Q: What is the target, and where is the site?

A: It is a YlxP-like protein from a SAR202 cluster bacterium. The site spans several largely hydrophobic strands and their neighbouring loops.

Q: Here is the target: MNVAACVVTLHLFDTYSLKEKRSLIQSLMTQLRGRYNISLAEVESQEHLSLAVLGISCVNTGAAHAQETLDSVVRFIDSKIVGRAEVVDVQTEVLGGFNC

And the starting antibody Fv: VH: EVKLHQSGAELVNPGASVKISCKAPGYFKLGQKIEWVKQRPGHGLEWIGEINIVTEKTNYNEKFKDKATFTADTSSNTAYMQLSSLTSDDSAVYYCAKIIWIYWGQGTTVTVSS VL: DIELTQSPSSMYASLGERVTITCKASQDVGKKVNWFQQKPGKSPKTLIYHASYLMDGVPSRFSGSGSGQDYSLIISSLEFEDMGIYYCLQNYSKPRTFGGGTKLELK

Folding the sequences together gives this model.
């Protein structure tokens, strides 16, 4: 069993309140959960208006498949946020060795 | 607010080892990495390497591969860096950082006596 | 390894002056450049990430620009509290590398 996880760092354009930020981020997370079999949350920098840090994970039997799912998630984020935000960093890890 | 807290200053003898801690609380640690940086007086900043707190996967700058060893304790959200075979060149301030270098620890001064 | 050539290494400037610090990478780093300010005895403070995005709480007189290999930090009107050492970092490839620093002193 393999767990892939990534940390996606976003810069948010023209966000002037935490309410606006929350709305944008919740909308994105809802779309992602509806499209992909993943776990995700905002994991850092909740107090910042222009910065969002998302943690995303998935499980697969193959490490390559888990990685491909997260790659697809990052591409989807990138395409859906054009003009509203930008992906400025992605850090990915695969945790293997769960012999179930 | 402090997002990274490092252990206190160390005065050590040449040839000894020292272990520095960096406490890094966070909601989601699996994909997060802790960066380690060296700053000598009169020199700039040097990247030592990084560790993922949960997986303990590491990347070392080749310059420090035989000097630094990273470990972590997931239950306490703490990363460690051990420096071995200390010389005067190892006297420096050491920093940890996370989240694309946005959060920095307060620094740990290591002084290697002559 | 990607080398970052930071210029100048030191400079003197008067209050209210426009200050420009440059960081030239040995190859394209895809805007994965951060700028830090460090005051004596303090840890580095992030001013700018991804070449041009200002951290919340950093004064608007700070800005960043650049793409490819050429990046700049600009202080539009120097204030007394802006004295210190400025560093760039590339976060594009490993090993991560820093510029040599720019010491900014009051004239």

How should I read its mutants?

A: Structures and binding changes alike are computed, not measured. Antibody residues carry HC or LC for heavy or light chain, and unlabelled residues are the target's. Numbering is sequential along each chain. Each mutant is compared with the working design and replaces it only if predicted to bind better.

Q: Would HC Tyr103 to Lys with LC Lys32 to Ser be predicted to bind less well?

A: Yes, far less well. HC Tyr103 hydrogen-bonds to Ser45, while LC Lys32 only grazes the target. The mutant cannot be placed reliably, so the cause is unclear.

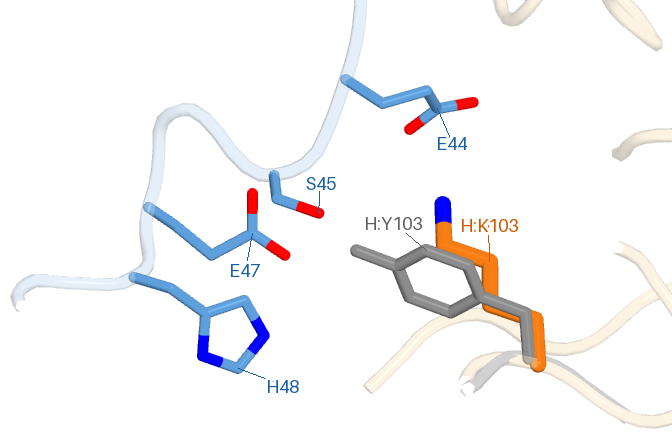
HC Tyr103 (gray) to Lys (orange), overlaid on the earlier pose near target Glu44, Ser45 and His48 (blue). In every panel, a dashed line is a polar contact in that particular model; the text follows the consensus of the predictions, so the two can differ.

Q: With HC Phe28 to Thr and LC Asp56 to Leu, does the modelled hold stay as good?

A: No, it is predicted to weaken. HC Thr28 loses the ring's packing against Ala5, Val7, Val43 and Gly55. LC Leu56 still touches His48 but gives up hydrogen bonds to it and the Leu49 backbone.

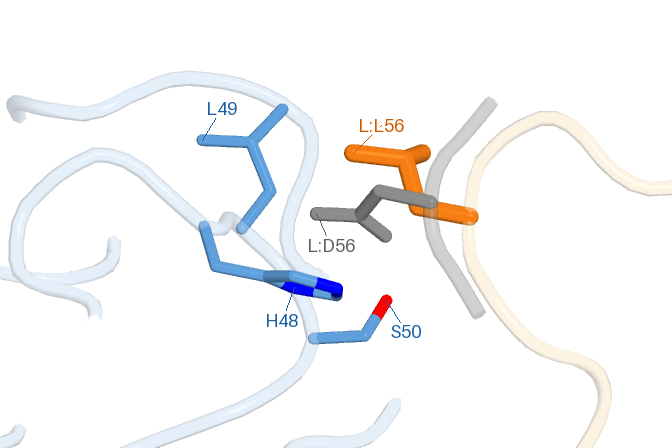
LC Asp56 to Leu beside target His48, Leu49 and Ser50.

Q: Do HC Gly26 to Pro, HC Ile99 to Val and LC Asn91 to Gly reduce predicted affinity?

A: Yes, sharply. The shorter HC Val99 only brushes Glu44 and Val53, where isoleucine packs, and the other two positions lose faint contacts. Altered loop flexibility may also contribute.

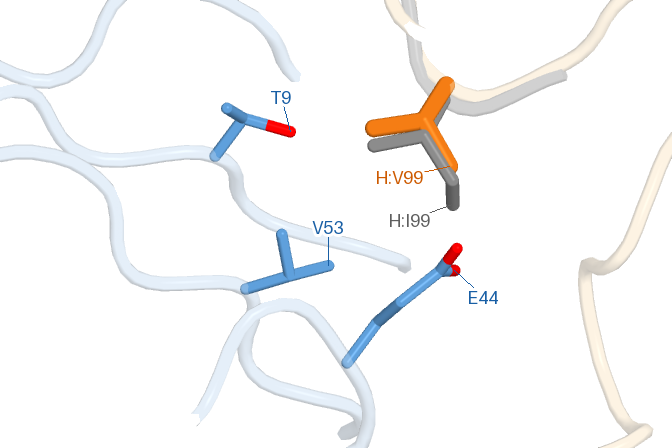
HC Ile99 to Val near target Thr9, Glu44 and Val53.

Q: Imagine changing only HC Gly31 to Ala and HC Val54 to Phe. How would affinity compare?

A: Predicted affinity is higher, and both are kept. HC Ala31 packs against Ala5 and Cys6, and HC Phe54 reaches Leu95. Both fill space their predecessors leave largely unused, so either could help.

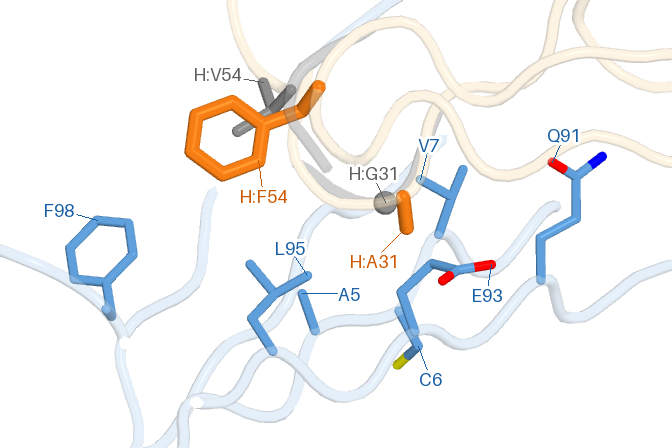
HC Gly31 to Ala and HC Val54 to Phe near target Ala5, Cys6 and Leu95.

Q: What's the verdict on HC Tyr27 to His with LC Tyr49 to Lys?

A: Unfavourable, with much weaker predicted binding. HC Tyr27 rests on Val43. LC Tyr49 lies against His11, Leu51 and Val88, hydrogen-bonding to His11 and the Ser50 backbone. Lysine probably fits there poorly, though no dependable pose emerges.

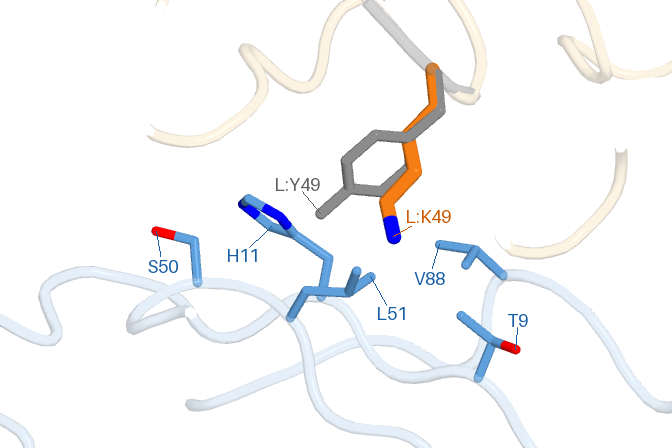
LC Tyr49 to Lys, overlaid on the earlier pose near target His11, Leu51 and Val88.

Q: Is the effect of HC Ala31 to Phe with HC Ile100 to Tyr positive, negative or null?

A: Negative for predicted affinity. HC Phe31 reaches Val7, Val43 and Gly55, but HC Phe28 loses Ala5 and Ile56, suggesting the rings compete. HC Tyr100 trades Thr9 for Val88, and the salt bridge from HC Lys33 to Glu93 disappears.

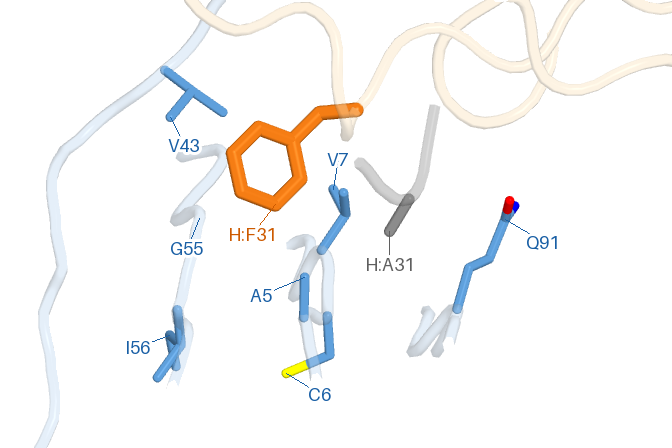
HC Ala31 to Phe near target Ala5, Val7 and Val43.

Q: Would HC Lys29 to Tyr with HC Ile99 to Leu be expected to bind less well?

A: No, it is predicted to bind better, so both join the working design. The contacts don't explain why: HC position 29 has no stable contact before or after, and HC Leu99 keeps Val53 but loses Glu44.

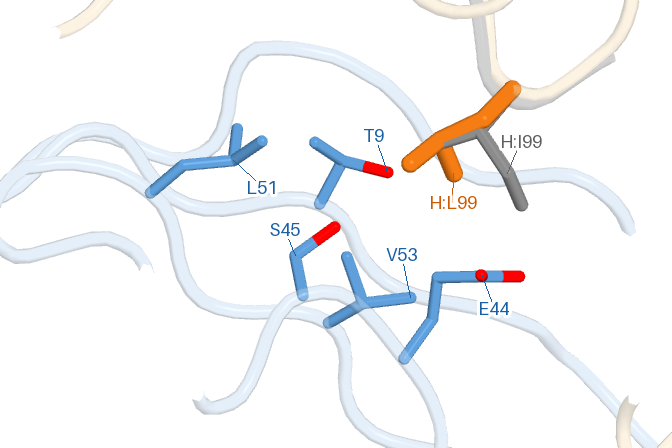
HC Ile99 to Leu near target Glu44, Leu51 and Val53.

Q: Does the modelled hold stay as good with HC Tyr27 to Ser, HC Leu30 to Asn and HC Asn52 to Leu?

A: No, it is predicted to be far weaker. HC Leu52 gains packing against Glu93, but HC Ser27 loses light contacts and HC Asn30 leaves Ala5 and Leu95. That patch probably prefers a nonpolar partner.

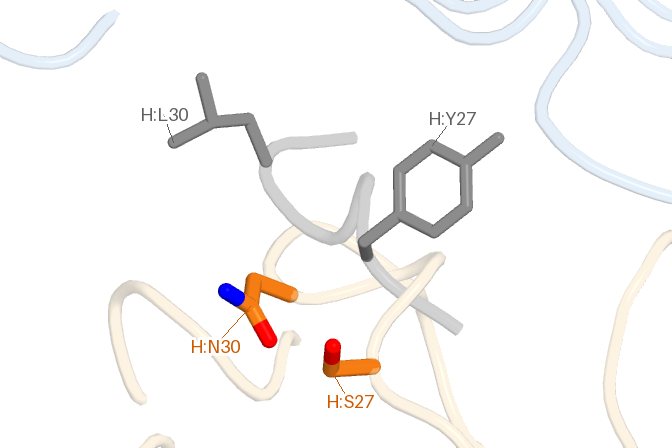
HC Leu30 to Asn and HC Tyr27 to Ser, with the old binder overlaid on the new pose.

Q: Do HC Tyr27 to Val, HC Lys33 to Arg and LC Tyr49 to Met reduce computed affinity?

A: Yes, greatly. HC Val27 packs against Val43, and HC Arg33 only skims Gln91. LC Met49 preserves tyrosine's packing partners but neither hydrogen bond, hinting that hydrophobic contact alone is insufficient there.

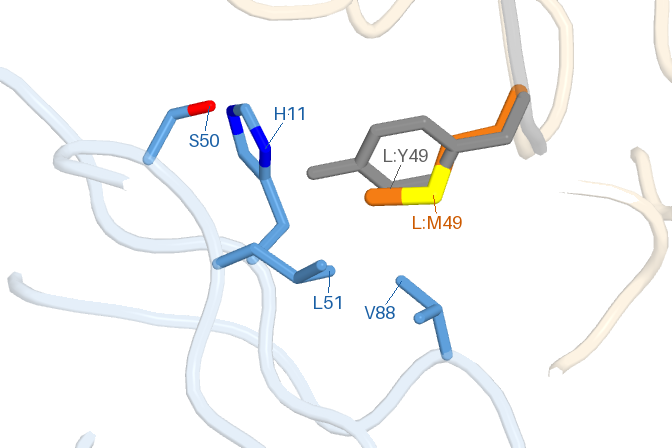
LC Tyr49 to Met near target His11, Ser50, Leu51 and Val88.

Q: Suppose the mutations are HC Leu99 to Ile and LC Tyr49 to His. How would affinity compare?

A: It is predicted to be far lower, with no trustworthy pose. Earlier designs accommodate HC Ile99, so suspicion falls on LC His49, which may be too short to reproduce tyrosine's hydrogen bonds.

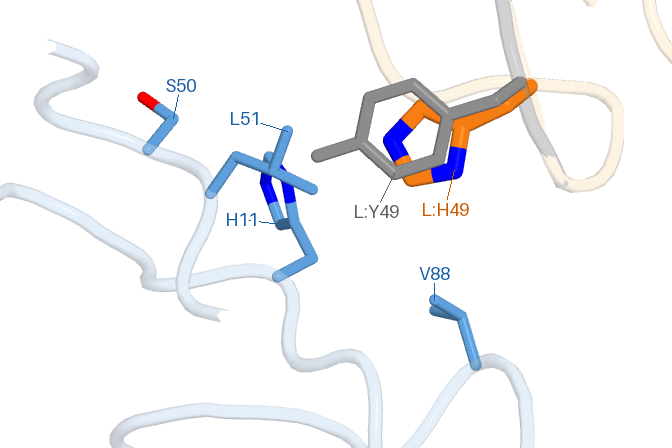
LC Tyr49 to His, overlaid on the earlier pose near target His11 and Ser50.

Q: What's the verdict on HC Phe28 to Arg, HC Leu30 to Gly and LC Tyr53 to Leu?

A: Strongly unfavourable for predicted binding. HC Arg28 loses Val7, Val43 and Gly55, HC Gly30 loses Ala5 and Leu95, and LC Leu53 loses Glu86 and Val88. All three shed packing, so blame may be shared.

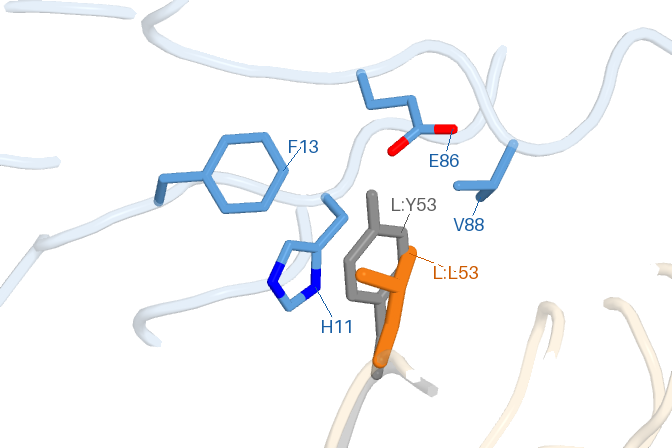
LC Tyr53 to Leu near target His11, Phe13, Glu86 and Val88.

Q: Is HC Leu99 to Phe with LC Asp56 to Leu positive, negative or null?

A: Very negative for modelled affinity. HC Phe99 gains contacts, but the pose shifts, perhaps to fit its bulk, and LC Tyr49 loses its bond to His11. LC Leu56 cannot make aspartate's hydrogen bonds to His48, Leu49 and Ser50.

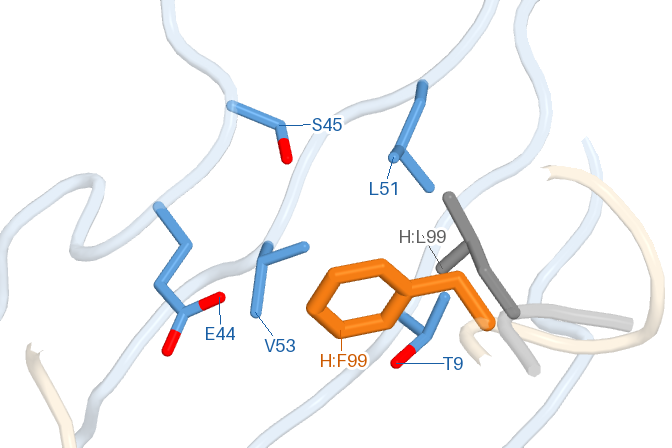
HC Leu99 to Phe near target Glu44, Leu51 and Val53, with the old binder overlaid on the new pose.

Q: Would HC Tyr103 to Arg, LC Tyr53 to Pro and LC Asp56 to Gln weaken predicted binding?

A: Yes, severely. The original residues all form hydrogen bonds: HC Tyr103 and LC Asp56 with the loop around His48, and LC Tyr53 with Glu86. The mutant's placement is too uncertain to say what survives.

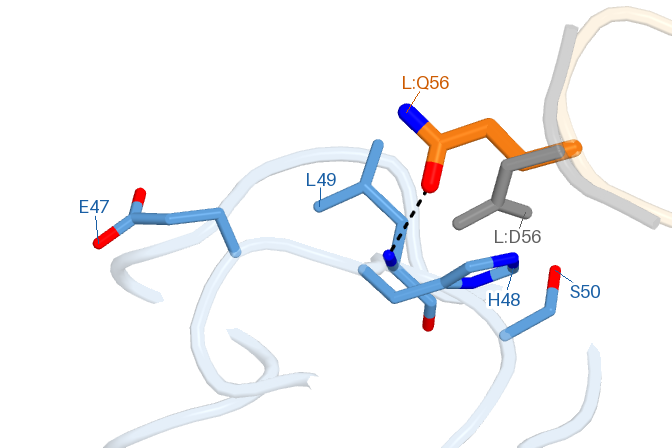
LC Asp56 to Gln near target His48, Leu49 and Ser50.

Q: With LC Tyr53 to Met and LC Asp56 to His, is the modelled hold as good?

A: No, it is predicted to loosen greatly. Both retain some packing but lose their hydrogen bonds, and LC Met53 also loses Val88. Simply occupying these spots seems insufficient.

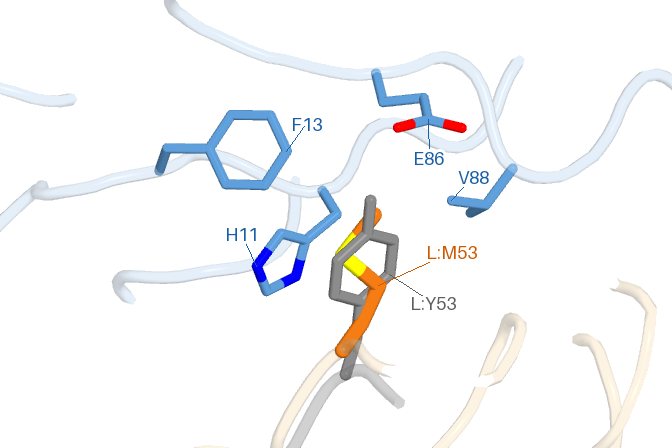
LC Tyr53 to Met near target His11, Phe13, Glu86 and Val88.

Q: Do HC Leu99 to Asn, HC Ile100 to Leu and HC Ile102 to Thr reduce expected affinity?

A: Yes, steeply. HC Leu100 still meets Asp89, but HC Asn99 hardly reaches Val53 and HC Thr102 lets go of Leu51. Polar side chains probably cover these hydrophobic residues poorly.

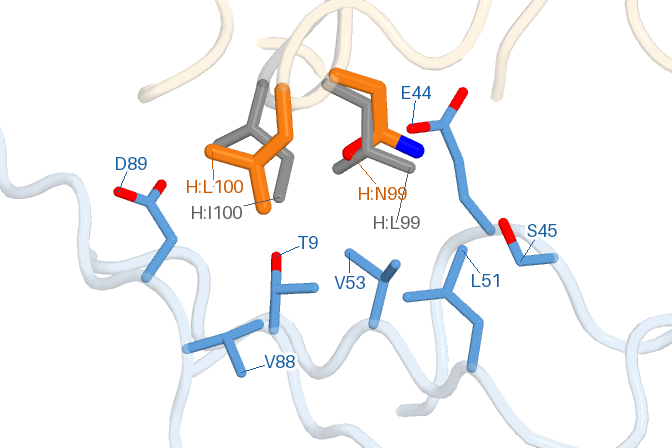
HC Leu99 to Asn and HC Ile100 to Leu near target Val53 and Asp89.

Q: Imagine HC Leu30 to Pro, HC Asn52 to Met and LC Tyr53 to Phe. How would affinity compare?

A: Predicted affinity is higher, and all three are kept. HC Pro30 retains Ala5 and Leu95, while HC Met52 packs against Glu93. LC Phe53 keeps tyrosine's packing without the Glu86 hydrogen bond, suggesting the ring matters more than the hydroxyl. HC Tyr29 now meets Glu44, the HC Ala31 backbone bonds to Glu93, and HC Lys33 bonds to Gln91. Proline may reshape that loop, but no mutation can be credited alone.

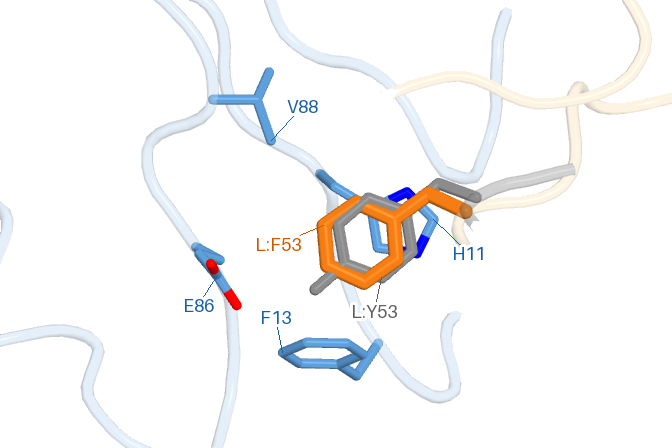
LC Tyr53 to Phe near target His11, Phe13, Glu86 and Val88.

Q: Which design is best overall?

A: That last mutant, which has a confidently modelled interface and far better predicted binding than the start. It carries HC Tyr29, HC Pro30, HC Ala31, HC Met52, HC Phe54, HC Leu99 and LC Phe53.

Its sequence is: VH: EVKLHQSGAELVNPGASVKISCKAPGYFYPAQKIEWVKQRPGHGLEWIGEIMIFTEKTNYNEKFKDKATFTADTSSNTAYMQLSSLTSDDSAVYYCAKLIWIYWGQGTTVTVSS VL: DIELTQSPSSMYASLGERVTITCKASQDVGKKVNWFQQKPGKSPKTLIYHASFLMDGVPSRFSGSGSGQDYSLIISSLEFEDMGIYYCLQNYSKPRTFGGGTKLELK

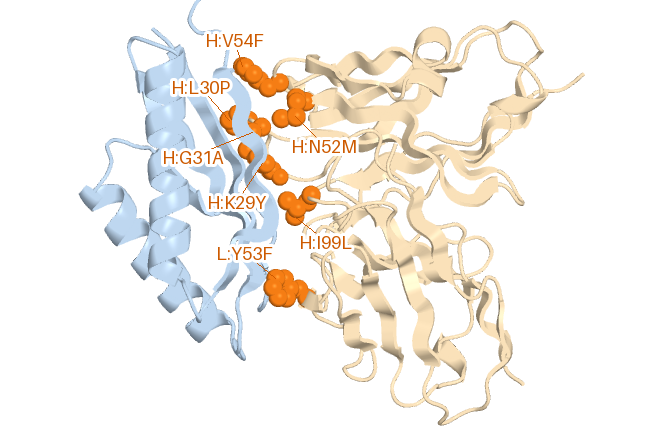
The final complex, with the target pale blue, the binder pale orange and the mutated side chains as orange spheres.

Q: What does this target want from a binder?

A: The predictions favour nonpolar cover for its strands: HC Pro30 and HC Phe54 at Leu95, a small HC Ala31 at Cys6, HC Leu99 at Val53 and HC Ile102 at Leu51. Around His11 and Val88, they favour hydrogen-bonding LC Tyr49 and an aromatic ring at LC position 53. The loop from Glu44 to Ser50 suits polar partners, with a salt bridge from HC Lys98 and hydrogen bonds from HC Tyr103 and LC Asp56.

They disfavour replacing LC Tyr49 or LC Asp56, putting polar residues on the hydrophobic patches, and adding bulky rings at HC positions 31 or 99. Every mutant combines mutations, so these single-position preferences remain inferences.